# A two-helix minibinder against a hydrophobic surface binding protein from Agaricaceae

Target sequence: MQFKSLFFVVSIVAAAFAAHTVDDITAGLSKVDAAVTTLQTGISSFPQNGGNMQQAMNVHNSVDDVVAAVEATLKVAVDIEGPVSVDDGKTILNIFHNMVPIINVGLNAVVEKKDALVSLGIGRAQAIIALDLQHLLKAVVDLETSLLAITPPECLDEAKTLAASVKASLDASIKVYVA

Starting binder sequence: SVADLTPEERAATRAWLEANLRRTEEAMAEVDAAGPSEMDPQDKAFAQDRLAWTRHFILVLLESLN

Our target was a hydrophobic surface binding protein from Agaricaceae, possibly one domain of it. The site was largely helical. Along the target, it ran from M53 and M57, past H60, to the charged D64, E71 and K75, with I122, R124, I128 and L131 alongside. The 66-residue binder laid its second helix along this surface, with support from the first.

Every structure and binding outcome here was computed rather than measured. Each mutant was built on the best design so far, which we will call the parent, and compared with it.

## The middle of helix 2

We began with E9Q/Q42M/T54H. Binder E9 and Q42 had no steady target contact, while T54 lay against target H60 and hydrogen-bonded to it. The predicted outcome for binding was an improvement, and this mutant became the parent. The pose shifted: binder H54 kept the hydrogen bond, M42 settled against target K75 and V78, and D40 gained a salt bridge to K75. Binder V2 also formed a backbone hydrogen bond with target L120. Methionine's nonpolar reach may have helped, but no single substitution could be credited.

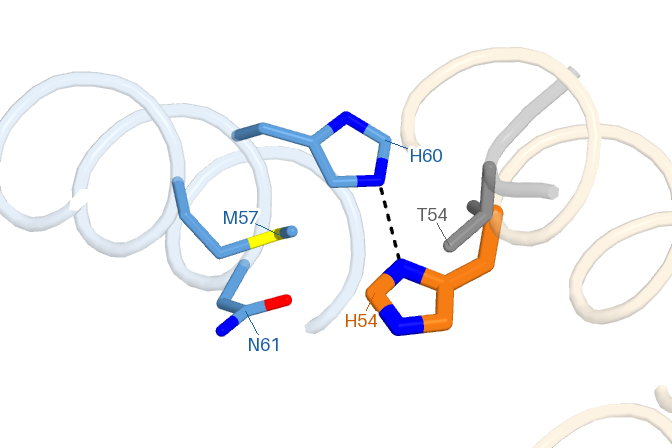
Binder T54H beside target M57, H60 and N61, with the old side chain gray, the new one orange and target residues blue. These views use one predicted model apiece and draw its polar contacts as dashes; the description keeps to bonds found in a majority of the models.

Next came F46Y/R50S/H54Y/I58V. Binder F46 had rested on target E71 and L74, and R50 had lain along D64, V67 and A68 with a salt bridge to E71. Binder H54 had bonded to target H60, and I58 had grazed M57. This variant was dropped, with far worse predicted binding. No reliable pose emerged, although losing the arginine's charge and crowding position 54 were both plausible causes.

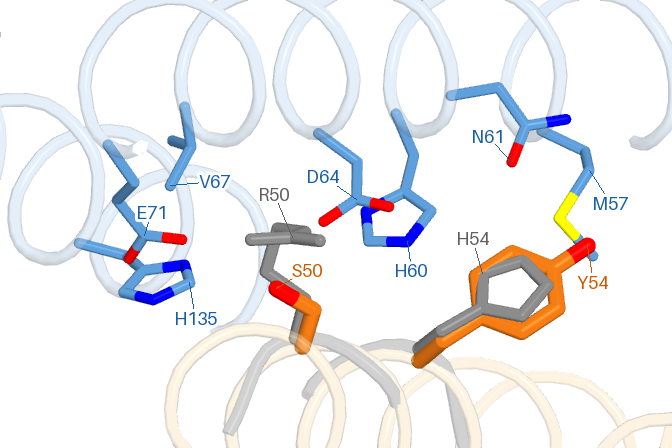
Binder H54Y and R50S laid onto the parent's pose, near target H60, D64, V67 and E71.

## The binder's ends and the patch around target M53

V2D changed the binder valine that sat against target G121 and shared a backbone hydrogen bond with L120. Under V2D, predicted binding was far worse. The aspartate turned to target N52 and M53, bonding to the M53 backbone. Apparently that did not make up for leaving the loop, where a small nonpolar side chain had fitted.

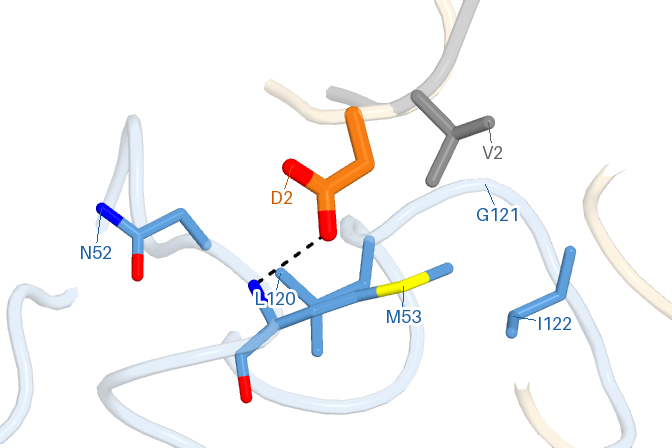
Binder V2D among target N52, M53, L120, G121 and I122.

In F46Q/V60I/L61Y/L65A, binder F46 had touched target E71 and L74, V60 had touched R124 and I128, L61 had touched M53 and I122, and L65 had touched M53. Together, these substitutions greatly weakened predicted binding. The mutant could not be placed with confidence, perhaps because so much nonpolar packing had been altered at once.

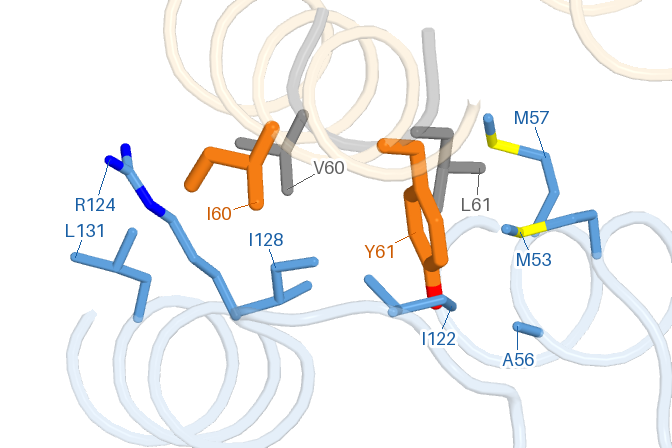
Binder L61Y and V60I near target M53, I122, R124 and I128.

Then came S1N/R50M/L65V. Binder S1 had only brushed target G51, S119 and L120, R50 had paired with target E71, and L65 had leaned on M53. Placed in the parent, the combination seemed strongly unfavorable to predicted binding. Binder N1 remained peripheral, M50 still lay along target D64, V67 and A68 but could form no salt bridge, and V65 hardly reached M53. Either the lost charge or the shorter side chain could have been responsible.

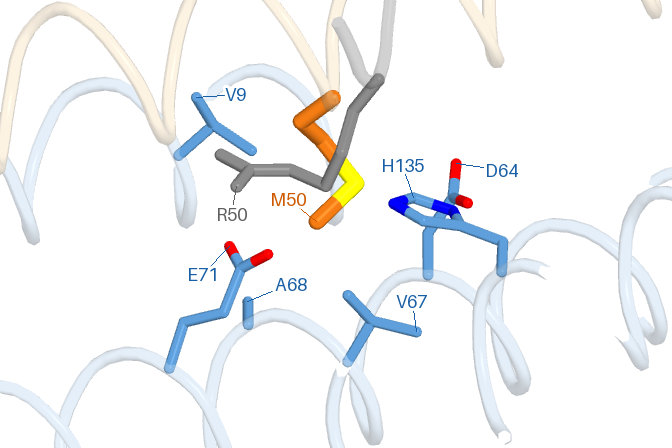
Binder R50M with target D64, V67, A68 and E71.

## The stretch facing target E71 and L74

F46V replaced the binder ring that lay against target E71 and L74. With this substitution, the complex was expected to be less stable. Valine scarcely reached E71, and neighboring binder M42 lost its contact with target V78. A short, branched side chain was probably too small to cover this surface.

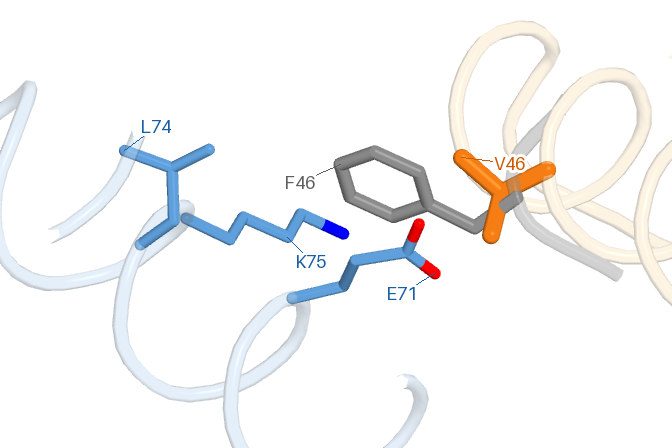
Binder F46V beside target E71, L74 and K75.

F46H changed the same phenylalanine, again at target E71 and L74. The predicted outcome was an improvement, and H46 went into the parent. Histidine kept the E71 contact, while binder M42 took over L74, R50 gained a salt bridge to target D64, and W53 met target H60. Those last two gains had also appeared with valine, so the likelier distinction was a flat ring that still reached E71.

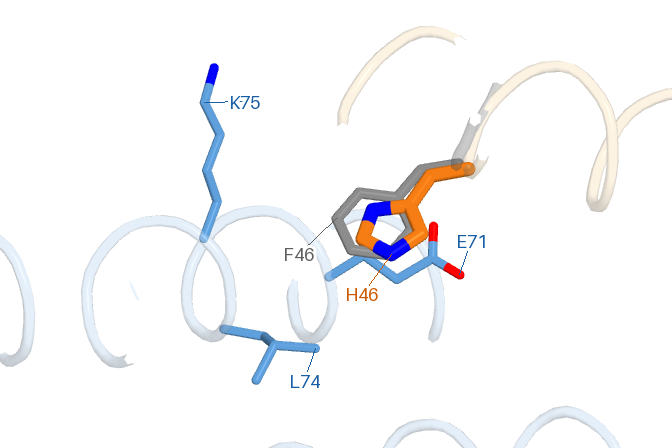
Binder F46H beside target E71, L74 and K75.

## The far end of helix 2 and its middle

In M42Q/S64D/L65F, binder M42 had covered target L74, K75 and V78. Binder S64 had touched target I122 and bonded to the G123 backbone, and L65 had touched M53. The variant was discarded, being predicted to bind far worse. No dependable pose was found. Aspartate cannot donate a hydrogen bond as serine does, but the other substitutions could equally have been at fault.

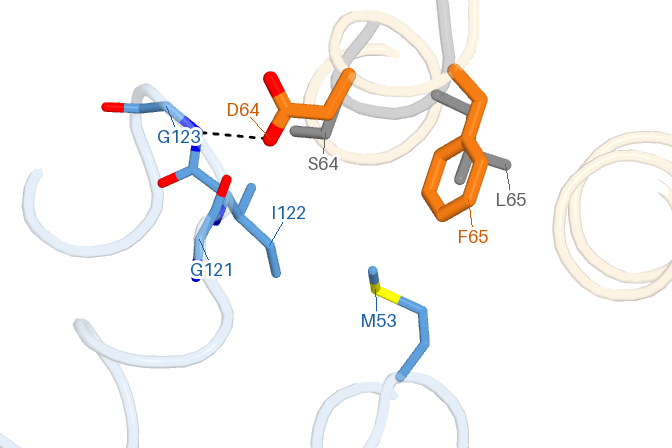
Binder S64D and L65F near target M53, G121, I122 and G123.

L61Y, now on its own, replaced the binder leucine on target M53 and I122. Under L61Y, computed binding was worse. The tyrosine kept those partners and added target A56, M57 and I128, so touching more residues did not mean a better design. Its bulk, or a hydroxyl in nonpolar surroundings, probably fitted poorly.

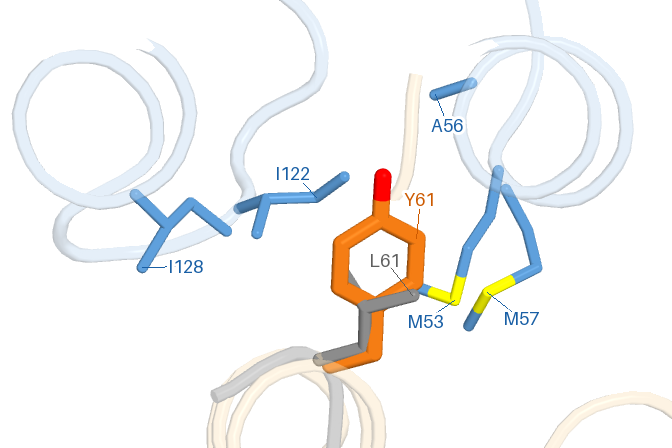
Binder L61Y among target M53, A56, M57, I122 and I128.

H54W changed the binder histidine that hydrogen-bonded to target H60. This substitution sharply weakened predicted binding and left no trustworthy pose. Since threonine and histidine had both made that bond, we could infer that the position suited a modest polar side chain and lacked room for an indole.

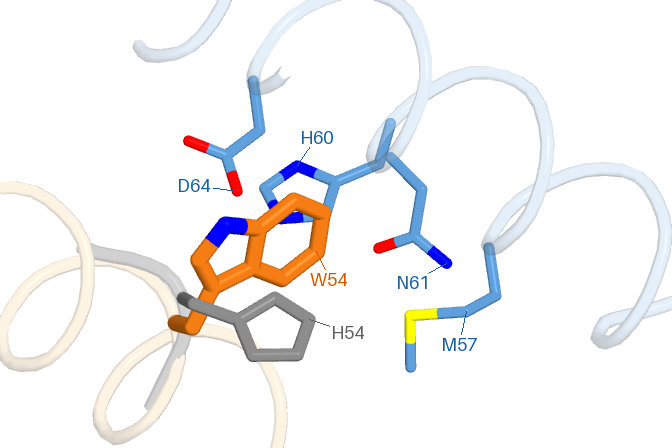
Binder H54W laid onto the parent's pose, near target M57, H60, N61 and D64.

## The edges of the interface

In R23K/M28Q/H46F/A47K, only binder H46 had a steady partner, target E71. These substitutions appeared favorable to predicted binding, and all were carried forward. The restored F46 again touched target E71 and L74, while binder K23, Q28 and K47 made no lasting contact. Histidine had earlier outperformed phenylalanine, so the contacts did not explain this gain. The other substitutions may have acted through the binder's own fold or charge.

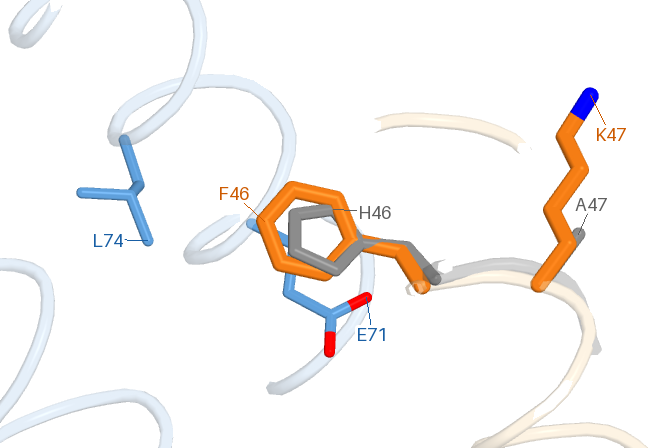
Binder H46F and A47K near target E71 and L74.

S1T/L17M/H56Q/L65I followed. Binder S1 had grazed target G51, S119 and L120, L17 had grazed M53 and M57, and H56 had grazed R124, I128 and L131. Binder L65 had rested on target M53. The resulting complex was predicted to be less stable. Binder T1 stayed marginal, M17 had no steady partner, and Q56 met target L131. Binder I65, like valine before it, made only faint contact with M53, which suggested that leucine's reach mattered, though neither was tested alone.

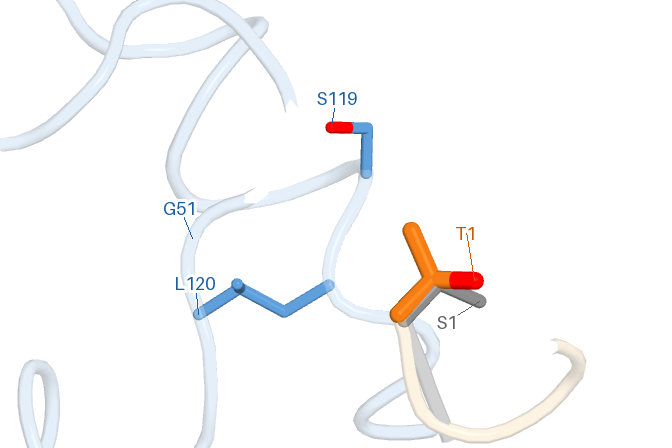
Binder S1T beside target G51, S119 and L120.

## The surface around target M57 and I128

F57M replaced the binder phenylalanine lying on target M57, H60 and I128. The predicted outcome was a steep decline in binding. Methionine touched the same residues, but the pose shifted and binder V2 lost its hold on target L120 and G121. The broad, rigid ring had probably seated the helix in a way a flexible chain could not.

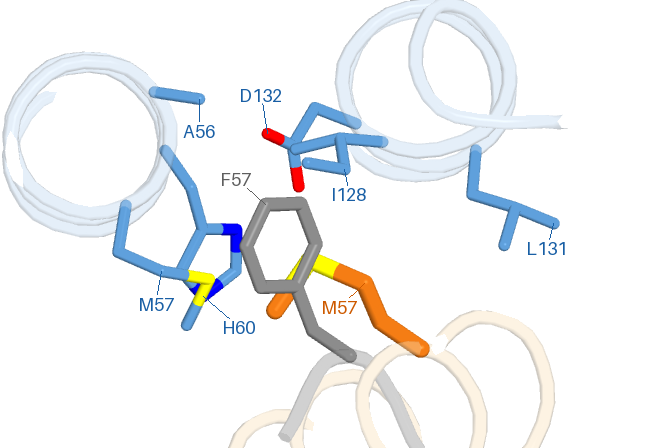
Binder F57M among target A56, M57, H60 and I128.

In W16L/F57Y/V60Y, binder W16 had covered target Q54 and M57, F57 had sat on M57, H60 and I128, and V60 had met R124 and I128. This variant was set aside, with far poorer predicted binding. Its pose was unresolved. The tyrosines may have crowded the surface around target I128 while leucine covered less than tryptophan had.

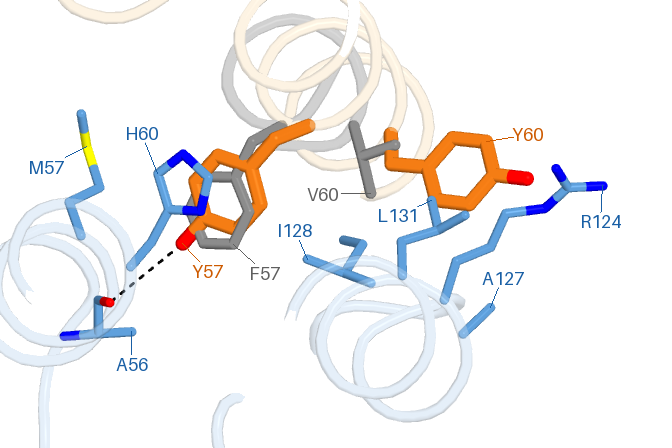
Binder F57Y and V60Y near target M57, H60, R124 and I128.

L17I/D40E/F57L changed binder L17, which skimmed target M53 and M57, D40, which paired with K75, and again F57 on M57, H60 and I128. Under these substitutions, predicted binding was far worse. Binder E40 preserved the salt bridge and I17 had no steady contact, while L57 no longer reached target M57. The missing ring was the likeliest cause, in keeping with F57M.

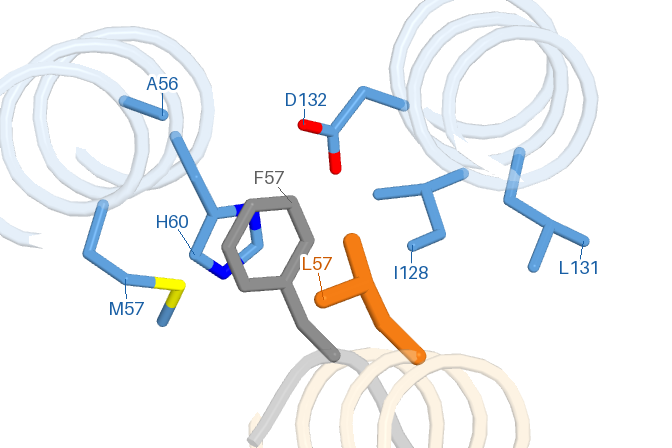
Binder F57L among target M57, H60, I128 and L131.

## The flanks and the contacts with target K75

In D4N/Q28M/M39I/H56E, only binder H56 had been in contact, lightly, with target R124, I128 and L131. The substitutions left predicted binding about as it was, and the parent stayed. Binder E56 formed a salt bridge with target R124 and touched L131, while the rest stayed out of contact. An exposed ion pair competes with water, which may be why it brought no evident gain.

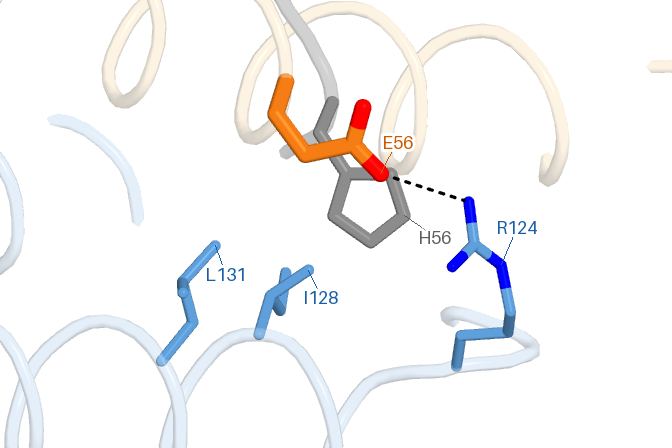
Binder H56E beside target R124, I128 and L131.

A3E/W16M/Q28M/D43S changed binder A3 and Q28, which had no steady contacts, W16 on target Q54 and M57, and D43, which paired with K75. In the parent, they seemed unfavorable to predicted binding. Binder M16 kept only target Q54, and S43 gave up the salt bridge. Either loss could have outweighed the new packing of binder T13, L17 and I58 on the target's methionines.

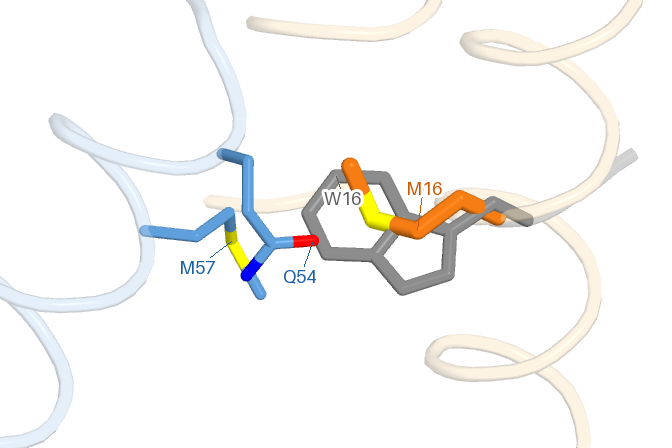
Binder W16M beside target Q54 and M57.

In S1T/D43Q/F57T, binder S1 had brushed target G51, S119 and L120, D43 had paired with K75, and F57 had spanned M57, H60 and I128. Given these substitutions, the complex was expected to be less stable. Binder T1 remained peripheral, Q43 touched target K75 without a salt bridge, and T57 reached only H60. Lost charge and lost nonpolar coverage probably both contributed.

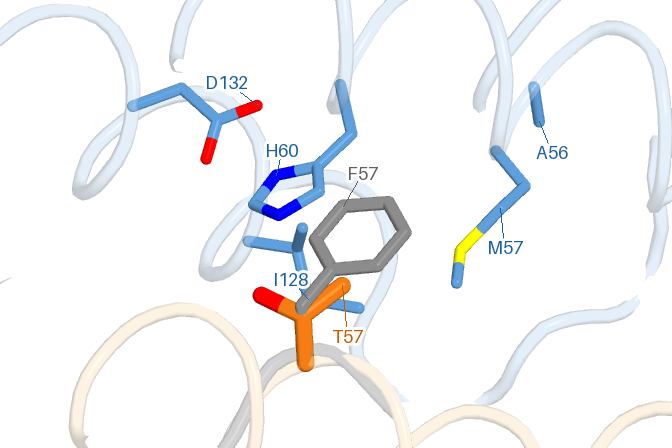
Binder F57T near target M57, H60 and I128.

## The whole interface

The best design came from R23K/M28Q/H46F/A47K and differed from the start by E9Q/R23K/M28Q/Q42M/A47K/T54H. Its predicted binding was far better than the starting binder's, and its interface was modelled with confidence.

Final binder sequence: SVADLTPEQRAATRAWLEANLRKTEEAQAEVDAAGPSEMDPMDKAFKQDRLAWHRHFILVLLESLN

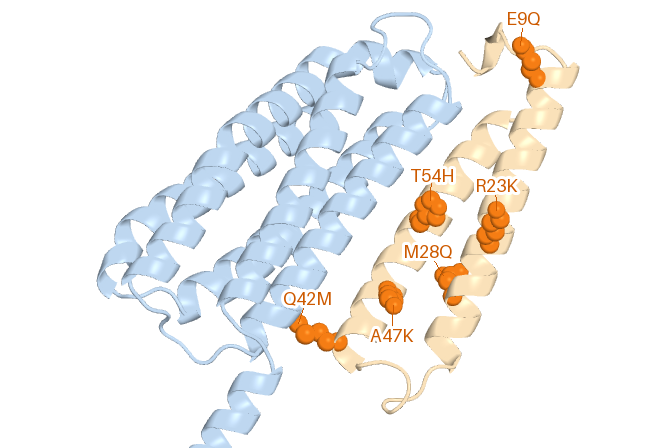
The final complex, with the target pale blue, the binder pale orange and side chains that differ from the start as orange spheres.

So what did this target want? The predictions favored phenylalanine at binder position 57, over target M57, H60 and I128, and a compact hydrogen-bonding side chain at 54, facing H60. They favored leucine at 61 and probably 65 on target M53, valine at 2 against the L120 loop, and a ring at 46, either histidine or phenylalanine, against E71. Binder W53, never varied, spread from target H60 to H135 and hydrogen-bonded to D132.

On less direct evidence, the predictions also favored binder W16 over target Q54 and M57, and M42 over L74 and V78. Charges were matched across the interface, with binder R50 facing target D64 and E71, binder D40 and D43 facing K75, and the untested binder E63 facing R124.

The substitutions to avoid were aspartate at binder position 2, valine at 46, tryptophan at 54, tyrosine at 61 and, as far as it was explored, any replacement of F57. Extra contacts or a new salt bridge at the edge did not guarantee a better prediction.